# Nanobody design against a gamma-butyrobetaine hydroxylase-like domain

The target is the gamma-butyrobetaine hydroxylase-like N-terminal domain-containing protein from Opitutae.

Target sequence: MKTYAEPRPLGSSEFVPIRFVRYLDEEDVFEVEFDTRETYRVMHEAIRRANGLTGRAEVDSVWIDAELHAGFLVRYRDGEWADCAWDFVRESPGA

Starting nanobody (both chains numbered sequentially): QVQLVESGGGLVQAGGSLRLSCAASGLTSSIASRGWFRQAPGKEREFVAAIMRGGSTNYADSVKGRFTISRDNSKNTQYLQMNSLKPEDTAVYYCAAALPSPDENKGFDTYWGQGTQVTVSS

Co-folded model of the target and the binder:
């Protein structure tokens, strides 16, 4: 059964939740789908820069911040982590 | 054990300002993300503002331009500056913080404060 996200009224700026996120390791990008079914790609390097990360640790897992409604979170295999806000996803020029 | 304690609430006239603080203690790691929520009588708790580890911020539309979330990582404290307050901002305000979970299958755990009352009179 497909779920259809209801269109927002004209001029709405309400928060739109992330439906899912996945890491595409071959391209080193995160693919993000919102409840509107719009999809975006975010370059991993842009996330690293925004979080001040200089390491090259591999991505371990990705988590949607369901409680704070803020975006998604990345855990790395070395125990480090990063975040990516939902509006950063939509406003990033190469992502 | 992680504890979050809010302060700075009170009674203020419409158009006034308040600054809420939330101090975290008992941390076993740095905080990944921080947030403020509020709950008015008879209503469900609603999102107000969040600040991510990387510094990006999000706000509910009803508070954009009036409220500012900020943090001081050296003090494990987050703030909510509330300007141009309206009677409809009256609520108990809760702070929240997400930390990496020791359980590798959960990712992150969210902790909540017990709340501070903000009352805005006309």
């Amino acid at each position: 059964m497909k779920t259809y996200a209801e269109p927002r009224p004209l001029g709405s700026s309400e928060f739109v939740p992330i439906r899912f996120v996945r890491y595409l390791d071959e391209e080193d990008v995160f693919e993000v789908e919102f409840d509107t079914r719009e999809t975006y790609r975010v370059m991993h390097e842009a996330i690293r820069r925004a979080n001040g990360l200089t390491g090259r640790a591999e991505v371990d897992s990705v988590w949607i911040d369901a409680e704070l409604h803020a975006g998604f979170l990345v855990r790395y295999r070395d125990g480090e982590w990063a975040d990516c806000a939902w509006d950063f996803v939509r406003e990033s020029p190469g992502a | 054990q992680v504890q979050l304690v809010e302060s700075g609430g009170g009674l203020v006239q419409a158009g006034g300002s308040l600054r809420l603080s939330c101090a975290a203690s008992g941390l076993t790691s740095s905080i990944a993300s921080r947030g403020w929520f509020r709950q008015a009588p008879g209503k469900e708790r609603e999102f107000v503002a969040a600040i991510m580890r990387g510094g990006s911020t999000n706000y509910a539309d009803s508070v954009k331009g009036r409220f500012t979330i900020s943090r001081d990582n050296s003090k494990n404290t987050q703030y909510l500056q509330m300007n141009s307050l309206k009677p409809e901002d009256t609520a108990v305000y809760y702070c929240a913080a997400a930390l990496p979970s020791p359980d590798e299958n959960k990712g992150f755990d969210t902790y909540w404060g017990q709340g501070t009352q903000v009352t805005v009179s006309s």

All structures and binding changes here come from computational prediction, not from laboratory measurement.

## The CDR loops and the target's strands

The first variant is G54I+K106F. In the starting baseline, G54 in CDR2 makes a backbone hydrogen bond to target D83, and K106 in CDR3 grazes target W63. The modelled interface deteriorates. No reliable pose emerges, so neither change can be singled out.

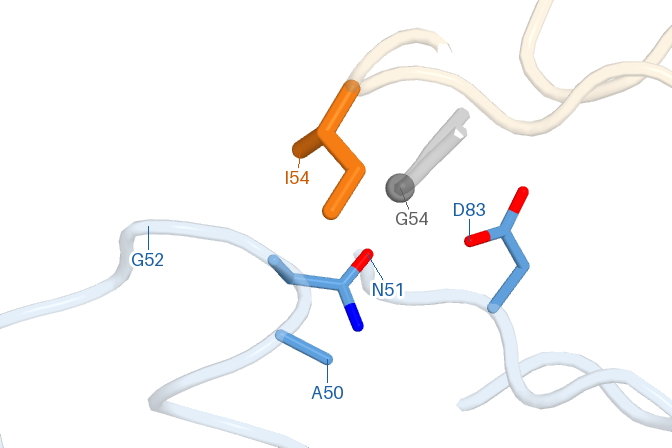
G54I beside target A50, N51 and D83, with the old side chain gray, the new one orange and target residues blue. The close-ups each come from a single predicted structure, whose polar contacts are dashed; the description keeps to bonds found in a majority of the models.

A50P+R53E alters CDR2, where the binder's A50 lightly touches target L68 and A70, and R53 forms a salt bridge with target E80 and contacts W81 and D83. The pair is predicted to be damaging, and its placement is uncertain. Glutamate may be repelled by the acidic patch, or proline may distort the binder's strand.

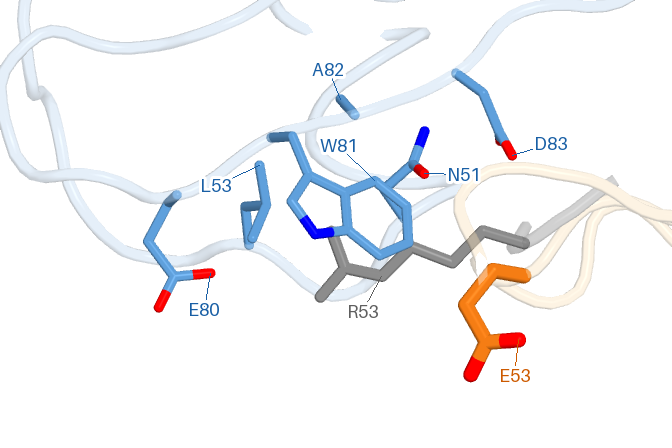
R53E near target E80, W81 and D83.

S30Y+S33Y+G107F replaces three small residues. In CDR1, S30 rests on target W81 and S33 brushes D65 and L68; in CDR3, the backbone of G107 bonds to target R75. The predicted effect is deleterious. Without a dependable pose, crowding by the added rings is only a guess.

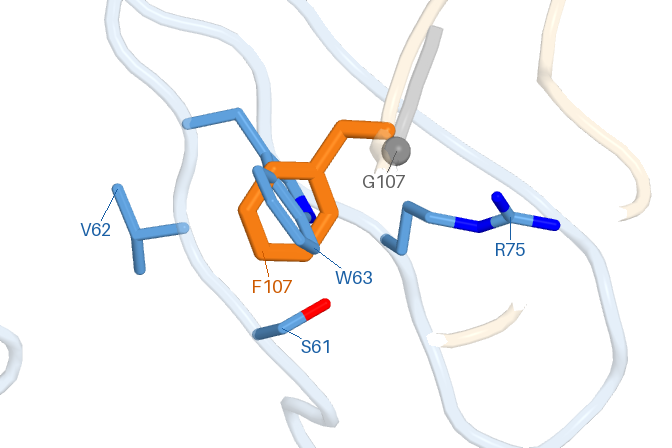
G107F overlaid on the baseline pose, near target W63 and R75.

S56L changes a CDR2 serine that just reaches target A85. The modelled interface deteriorates, with no convincing pose. So slight an original contact does not explain the result.

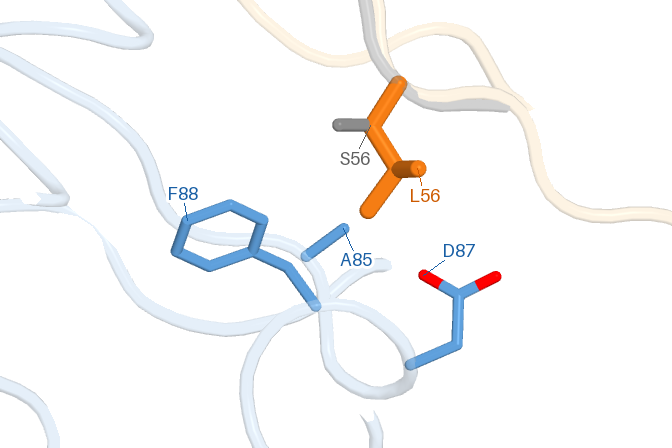
S56L overlaid on the baseline pose, near target A85, D87 and F88.

In R34Y+F108M, CDR1's R34 starts out grazing target L68, while CDR3's F108 packs against target L73. The pair is predicted to be tolerated, and the baseline stays. Y34 remains marginal and M108 covers L73 and D65, suggesting that position 108 can use a nonpolar side chain without a ring.

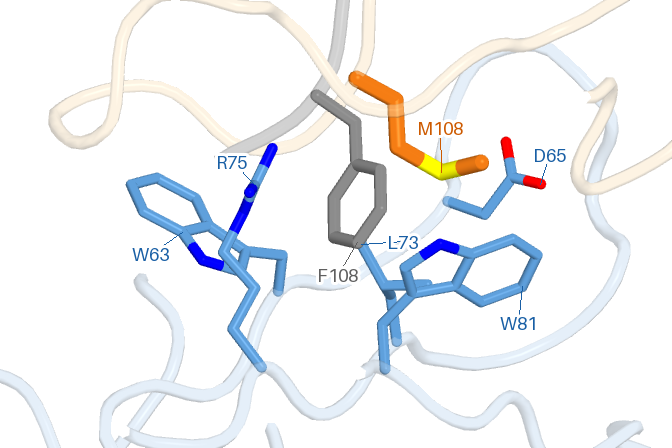
F108M near target D65 and L73.

## Position 54 and the contacts around R75

G54R puts a long, charged side chain on the glycine whose backbone bonds to target D83. The modelled interface improves, and this variant becomes the baseline. R54 forms a salt bridge with D83, packs against target A50 and N51, and hydrogen-bonds to N51 and the backbones of A50 and D83. The binder's R53 trades its salt bridge with E80 for one with D83, and S56 gains a hydrogen bond to target D87. Arginine probably suits this spot because it complements both the acid and the polar groups around it.

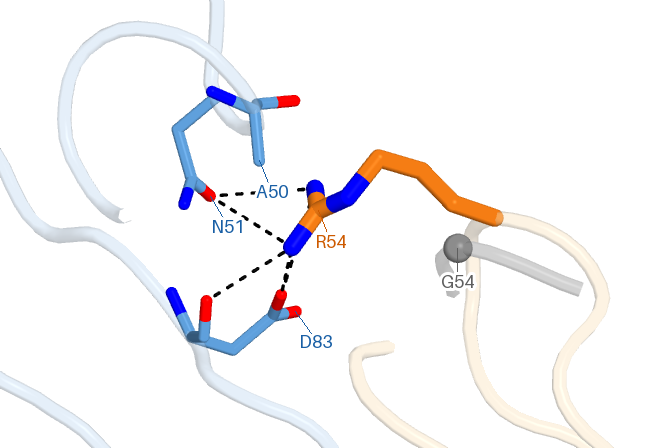
G54R near target A50, N51 and D83, with the earlier binder overlaid on the variant's pose.

G107R makes the same substitution in CDR3, where the glycine backbone bonds to target R75. It is predicted to be severely damaging, leaving no reliable pose. Since the variant containing G107F also fares poorly, this position may lack room for a large side chain or need glycine's flexibility.

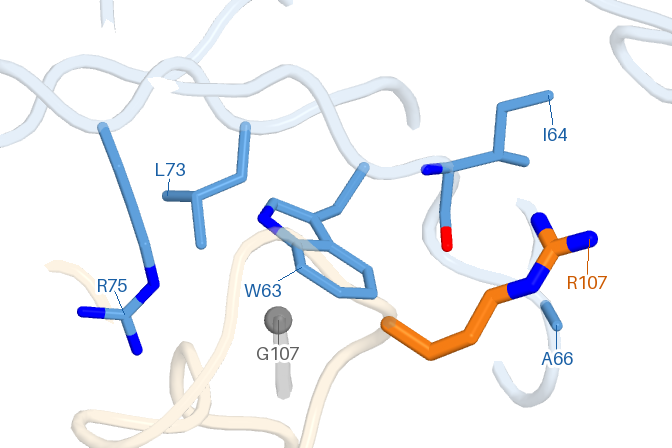
G107R overlaid on the baseline pose, near target W63, L73 and R75.

R54G+E104R removes the arginine engaging target A50, N51 and D83, and replaces a CDR3 glutamate that skims target W63 and R75. The modelled interface deteriorates. R104 pairs with target D60 and bonds to the Y76 backbone, though it lies near the like-charged R75. G54 hardly touches the target, and the contacts that R53 and S56 had gained disappear. Undoing G54R is the likely cost.

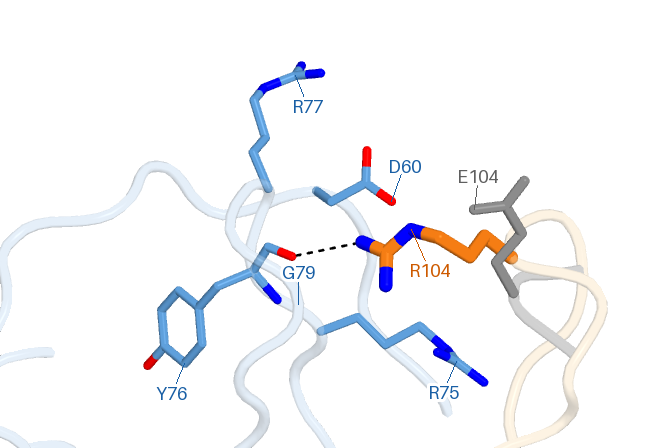
E104R near target D60, R75 and Y76.

S101N enlarges another CDR3 residue whose backbone bonds to target R75. The prediction is strongly deleterious, with no trustworthy pose. Asparagine might disturb the loop shape that presents this backbone, but the contacts cannot confirm that.

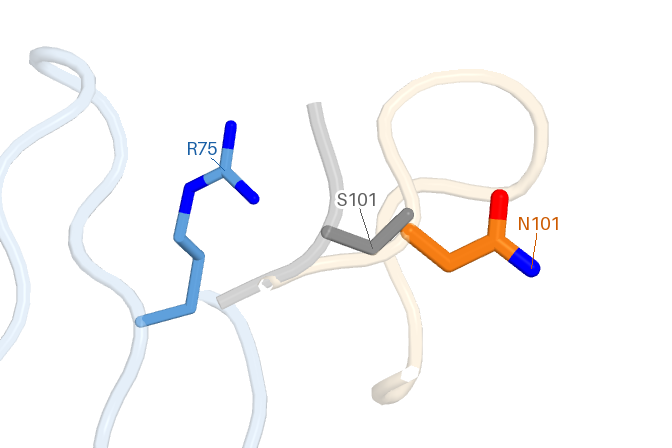
S101N beside target R75.

## The rim of the interface and the D65–A70 loop

N58R+K106R changes CDR2's N58, now packed against target F15 and W86, and K106, whose backbone now bonds to target R75. The pair is predicted to be advantageous and is carried forward. R58 keeps both packing partners and adds a hydrogen bond to the backbone of target L68, while R106 retains the R75 bond. The longer reach at 58 is a plausible cause, although neither change is tested alone.

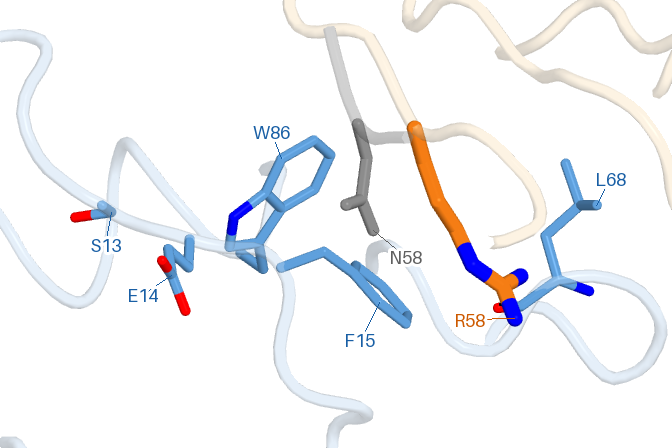
N58R near target F15, L68 and W86.

S29T adds a methyl group to a CDR1 residue with no consistent target contact. The predicted effect is neutral, so the baseline keeps serine. T29 does hydrogen-bond to target W81, but a bond at the rim may do little more than replace one to water.

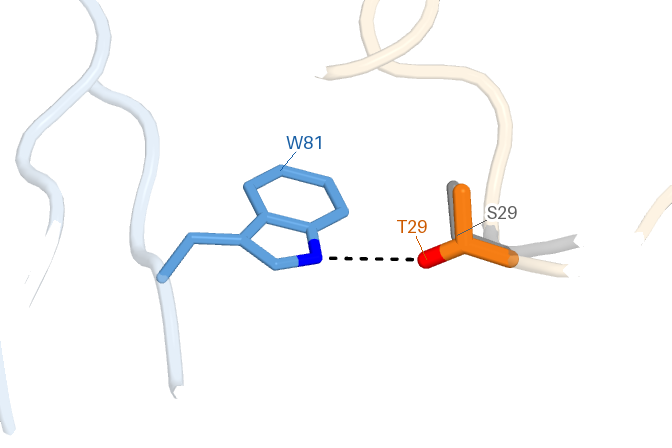
S29T beside target W81.

R34M+T110Y replaces R34, by now without a stable target contact, and CDR3's T110, which lies against target E67. The modelled interface improves, and both changes enter the baseline. M34 only grazes target L68. Y110 keeps the E67 packing and hydrogen-bonds to target D65 and the backbones of A66 and E67. A large side chain with a polar tip seems well matched to this loop, though losing the charge at 34 may also contribute.

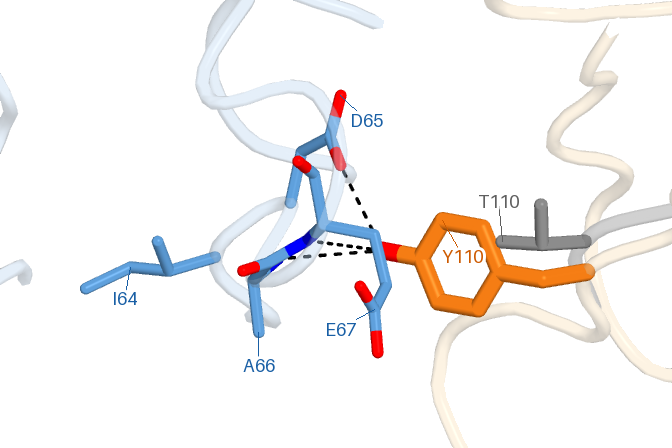
T110Y near target D65, A66 and E67.

## The tip of CDR3 and the CDR1 face

E104R is next tried alone, on a glutamate that loosely borders target D60, S61, W63 and R75. It is predicted to be neutral and is not kept. R104 forms a salt bridge with D60, but exposed ion pairs often add little. This supports R54G as the source of the earlier loss.

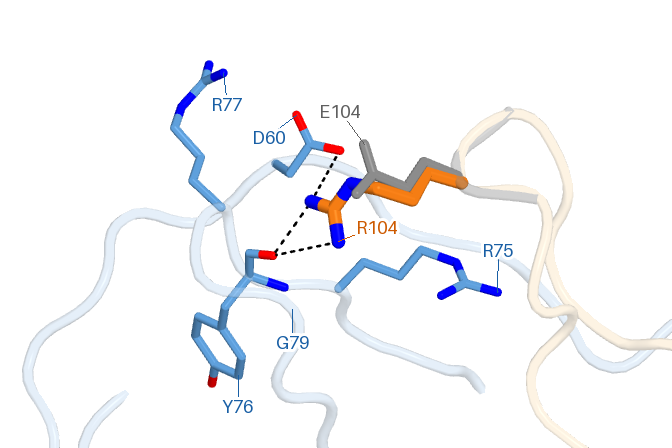
E104R near target D60, R75 and R77.

S30A+P102T changes the serine resting on target W81 and a CDR3 proline with no lasting target contact. The modelled interface holds steady, as does the baseline. A30 still packs on W81 and T102 stays clear of the target, so neither the serine hydroxyl nor the proline ring appears essential.

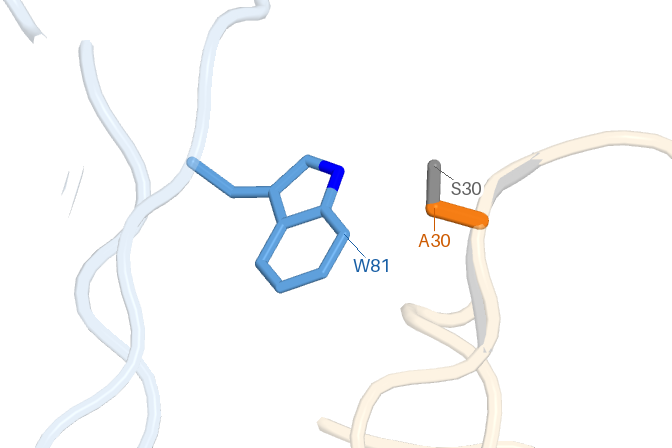
S30A beside target W81.

S33F places a ring where serine lightly touches target D65, L68 and A70. The change is predicted to be damaging. F33 packs against D65 and A70, but the binder's T57 loses its backbone hydrogen bond to target W86. Fitting the ring into these surroundings may push CDR2 out of position.

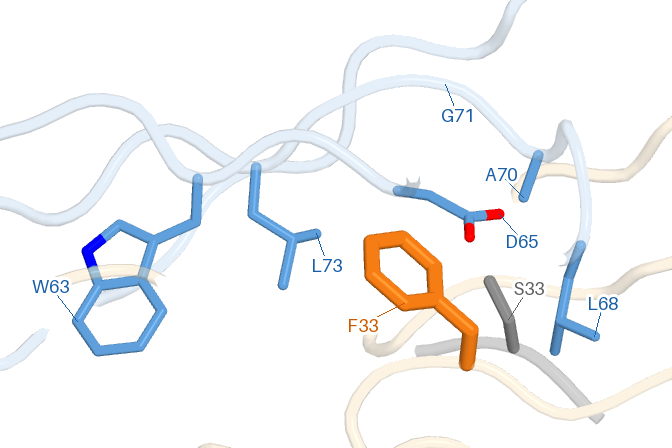
S33F near target D65, L68 and A70.

E104R+N105D alters the peripheral E104 together with N105, which skims target W63. The pair is predicted to be tolerated, without displacing the baseline. R104 again pairs with target D60 and bonds to the Y76 backbone, close to the positive R75, while D105 hardly meets W63. This part of CDR3 seems to contribute little.

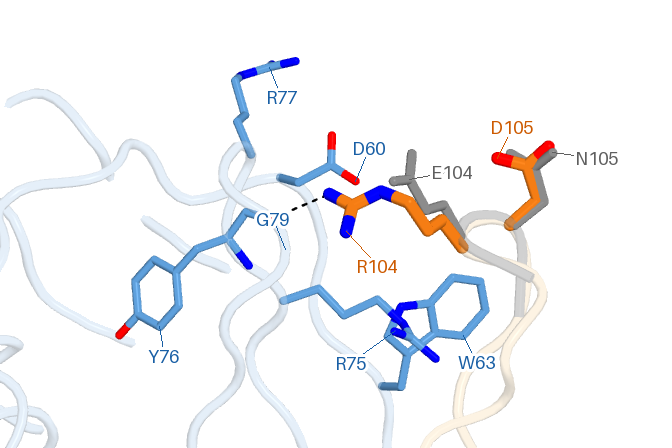
E104R+N105D near target D60, W63, R75 and Y76.

## Where CDR1 meets CDR2

A32V+S33F+M52S changes A32, which packs on target W81; S33, at the edge of target D65, L68 and A70; and CDR2's M52, which covers target A70, D83, C84 and A85. The combination is predicted to be beneficial and becomes the baseline. V32 contacts both W81 and D83, F33 packs against D65, A70 and G71, and S52 only brushes A85. Framework F47 also regains contact with target L68. Because F33 and M52 both reach A70, shrinking 52 may make room for the ring that is unfavorable alone. The share due to V32 cannot be separated.

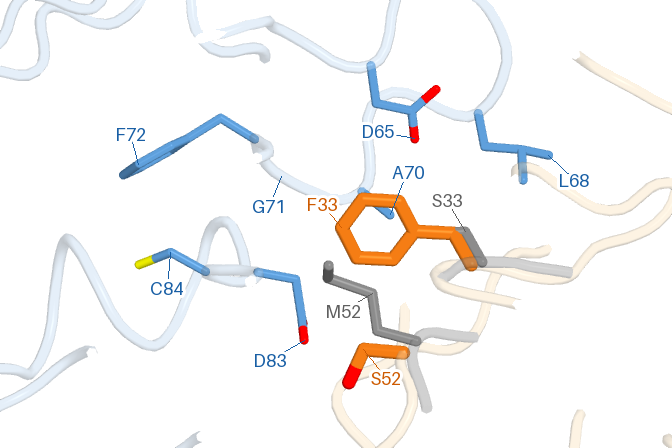
S33F+M52S near target D65, A70, G71 and D83.

R58V+N105I replaces R58, which packs against target F15 and H69 and bonds to the L68 backbone, and N105, still at the fringe of target W63. The modelled interface deteriorates. V58 packs on F15 and W86 but cannot supply that side-chain hydrogen bond, I105 stays marginal, and the binder's R106 loses its backbone bond to target R75. Either lost bond could account for the decline.

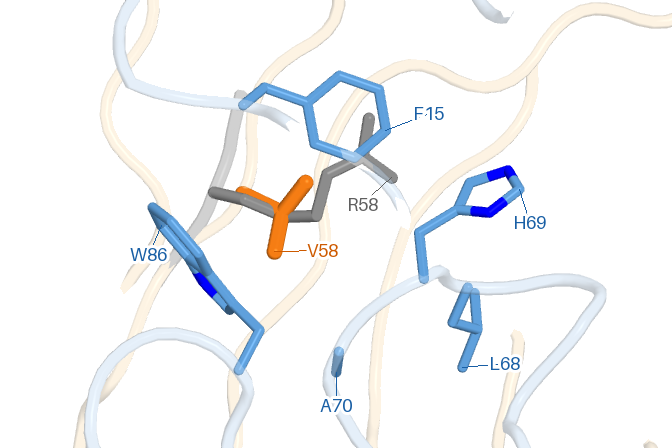
R58V near target F15, L68, H69 and W86.

## What the predictions favor

The best design carries A32V+S33F+R34M+M52S+G54R+N58R+K106R+T110Y. Its interface is modelled with confidence and is predicted to be far better than the starting one.

Final sequence: QVQLVESGGGLVQAGGSLRLSCAASGLTSSIVFMGWFRQAPGKEREFVAAISRRGSTRYADSVKGRFTISRDNSKNTQYLQMNSLKPEDTAVYYCAAALPSPDENRGFDYYWGQGTQVTVSS

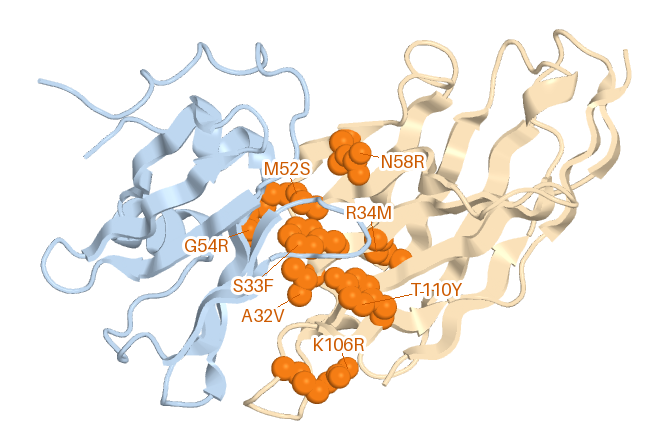
The final complex, with the target pale blue, the binder pale orange and side chains that differ from the start as orange spheres.

The predictions favor arginine at binder position 54, facing target D83, which is the clearest gain from a single change. Arginine at 58, reaching the backbone of target L68, and tyrosine at 110, bonding to target D65–E67, each belong to a favorable pair. Nonpolar side chains supply much of the packing: the binder's V32 and P100 on target W81, P100 and F108 on L73, and framework F37 and F47 on L68. Phenylalanine at 33 is favored only in the company of V32 and the small S52.

The binder's S101, R106 and G107 hold target R75 through their backbones, and the models argue most strongly against enlarging 101 or 107. They also disfavor leucine in place of S56, which bonds to target D87, and variants that strip the positive charge from 53, 54 or 58. Extra polar contacts from peripheral positions 29 and 104 bring no predicted gain.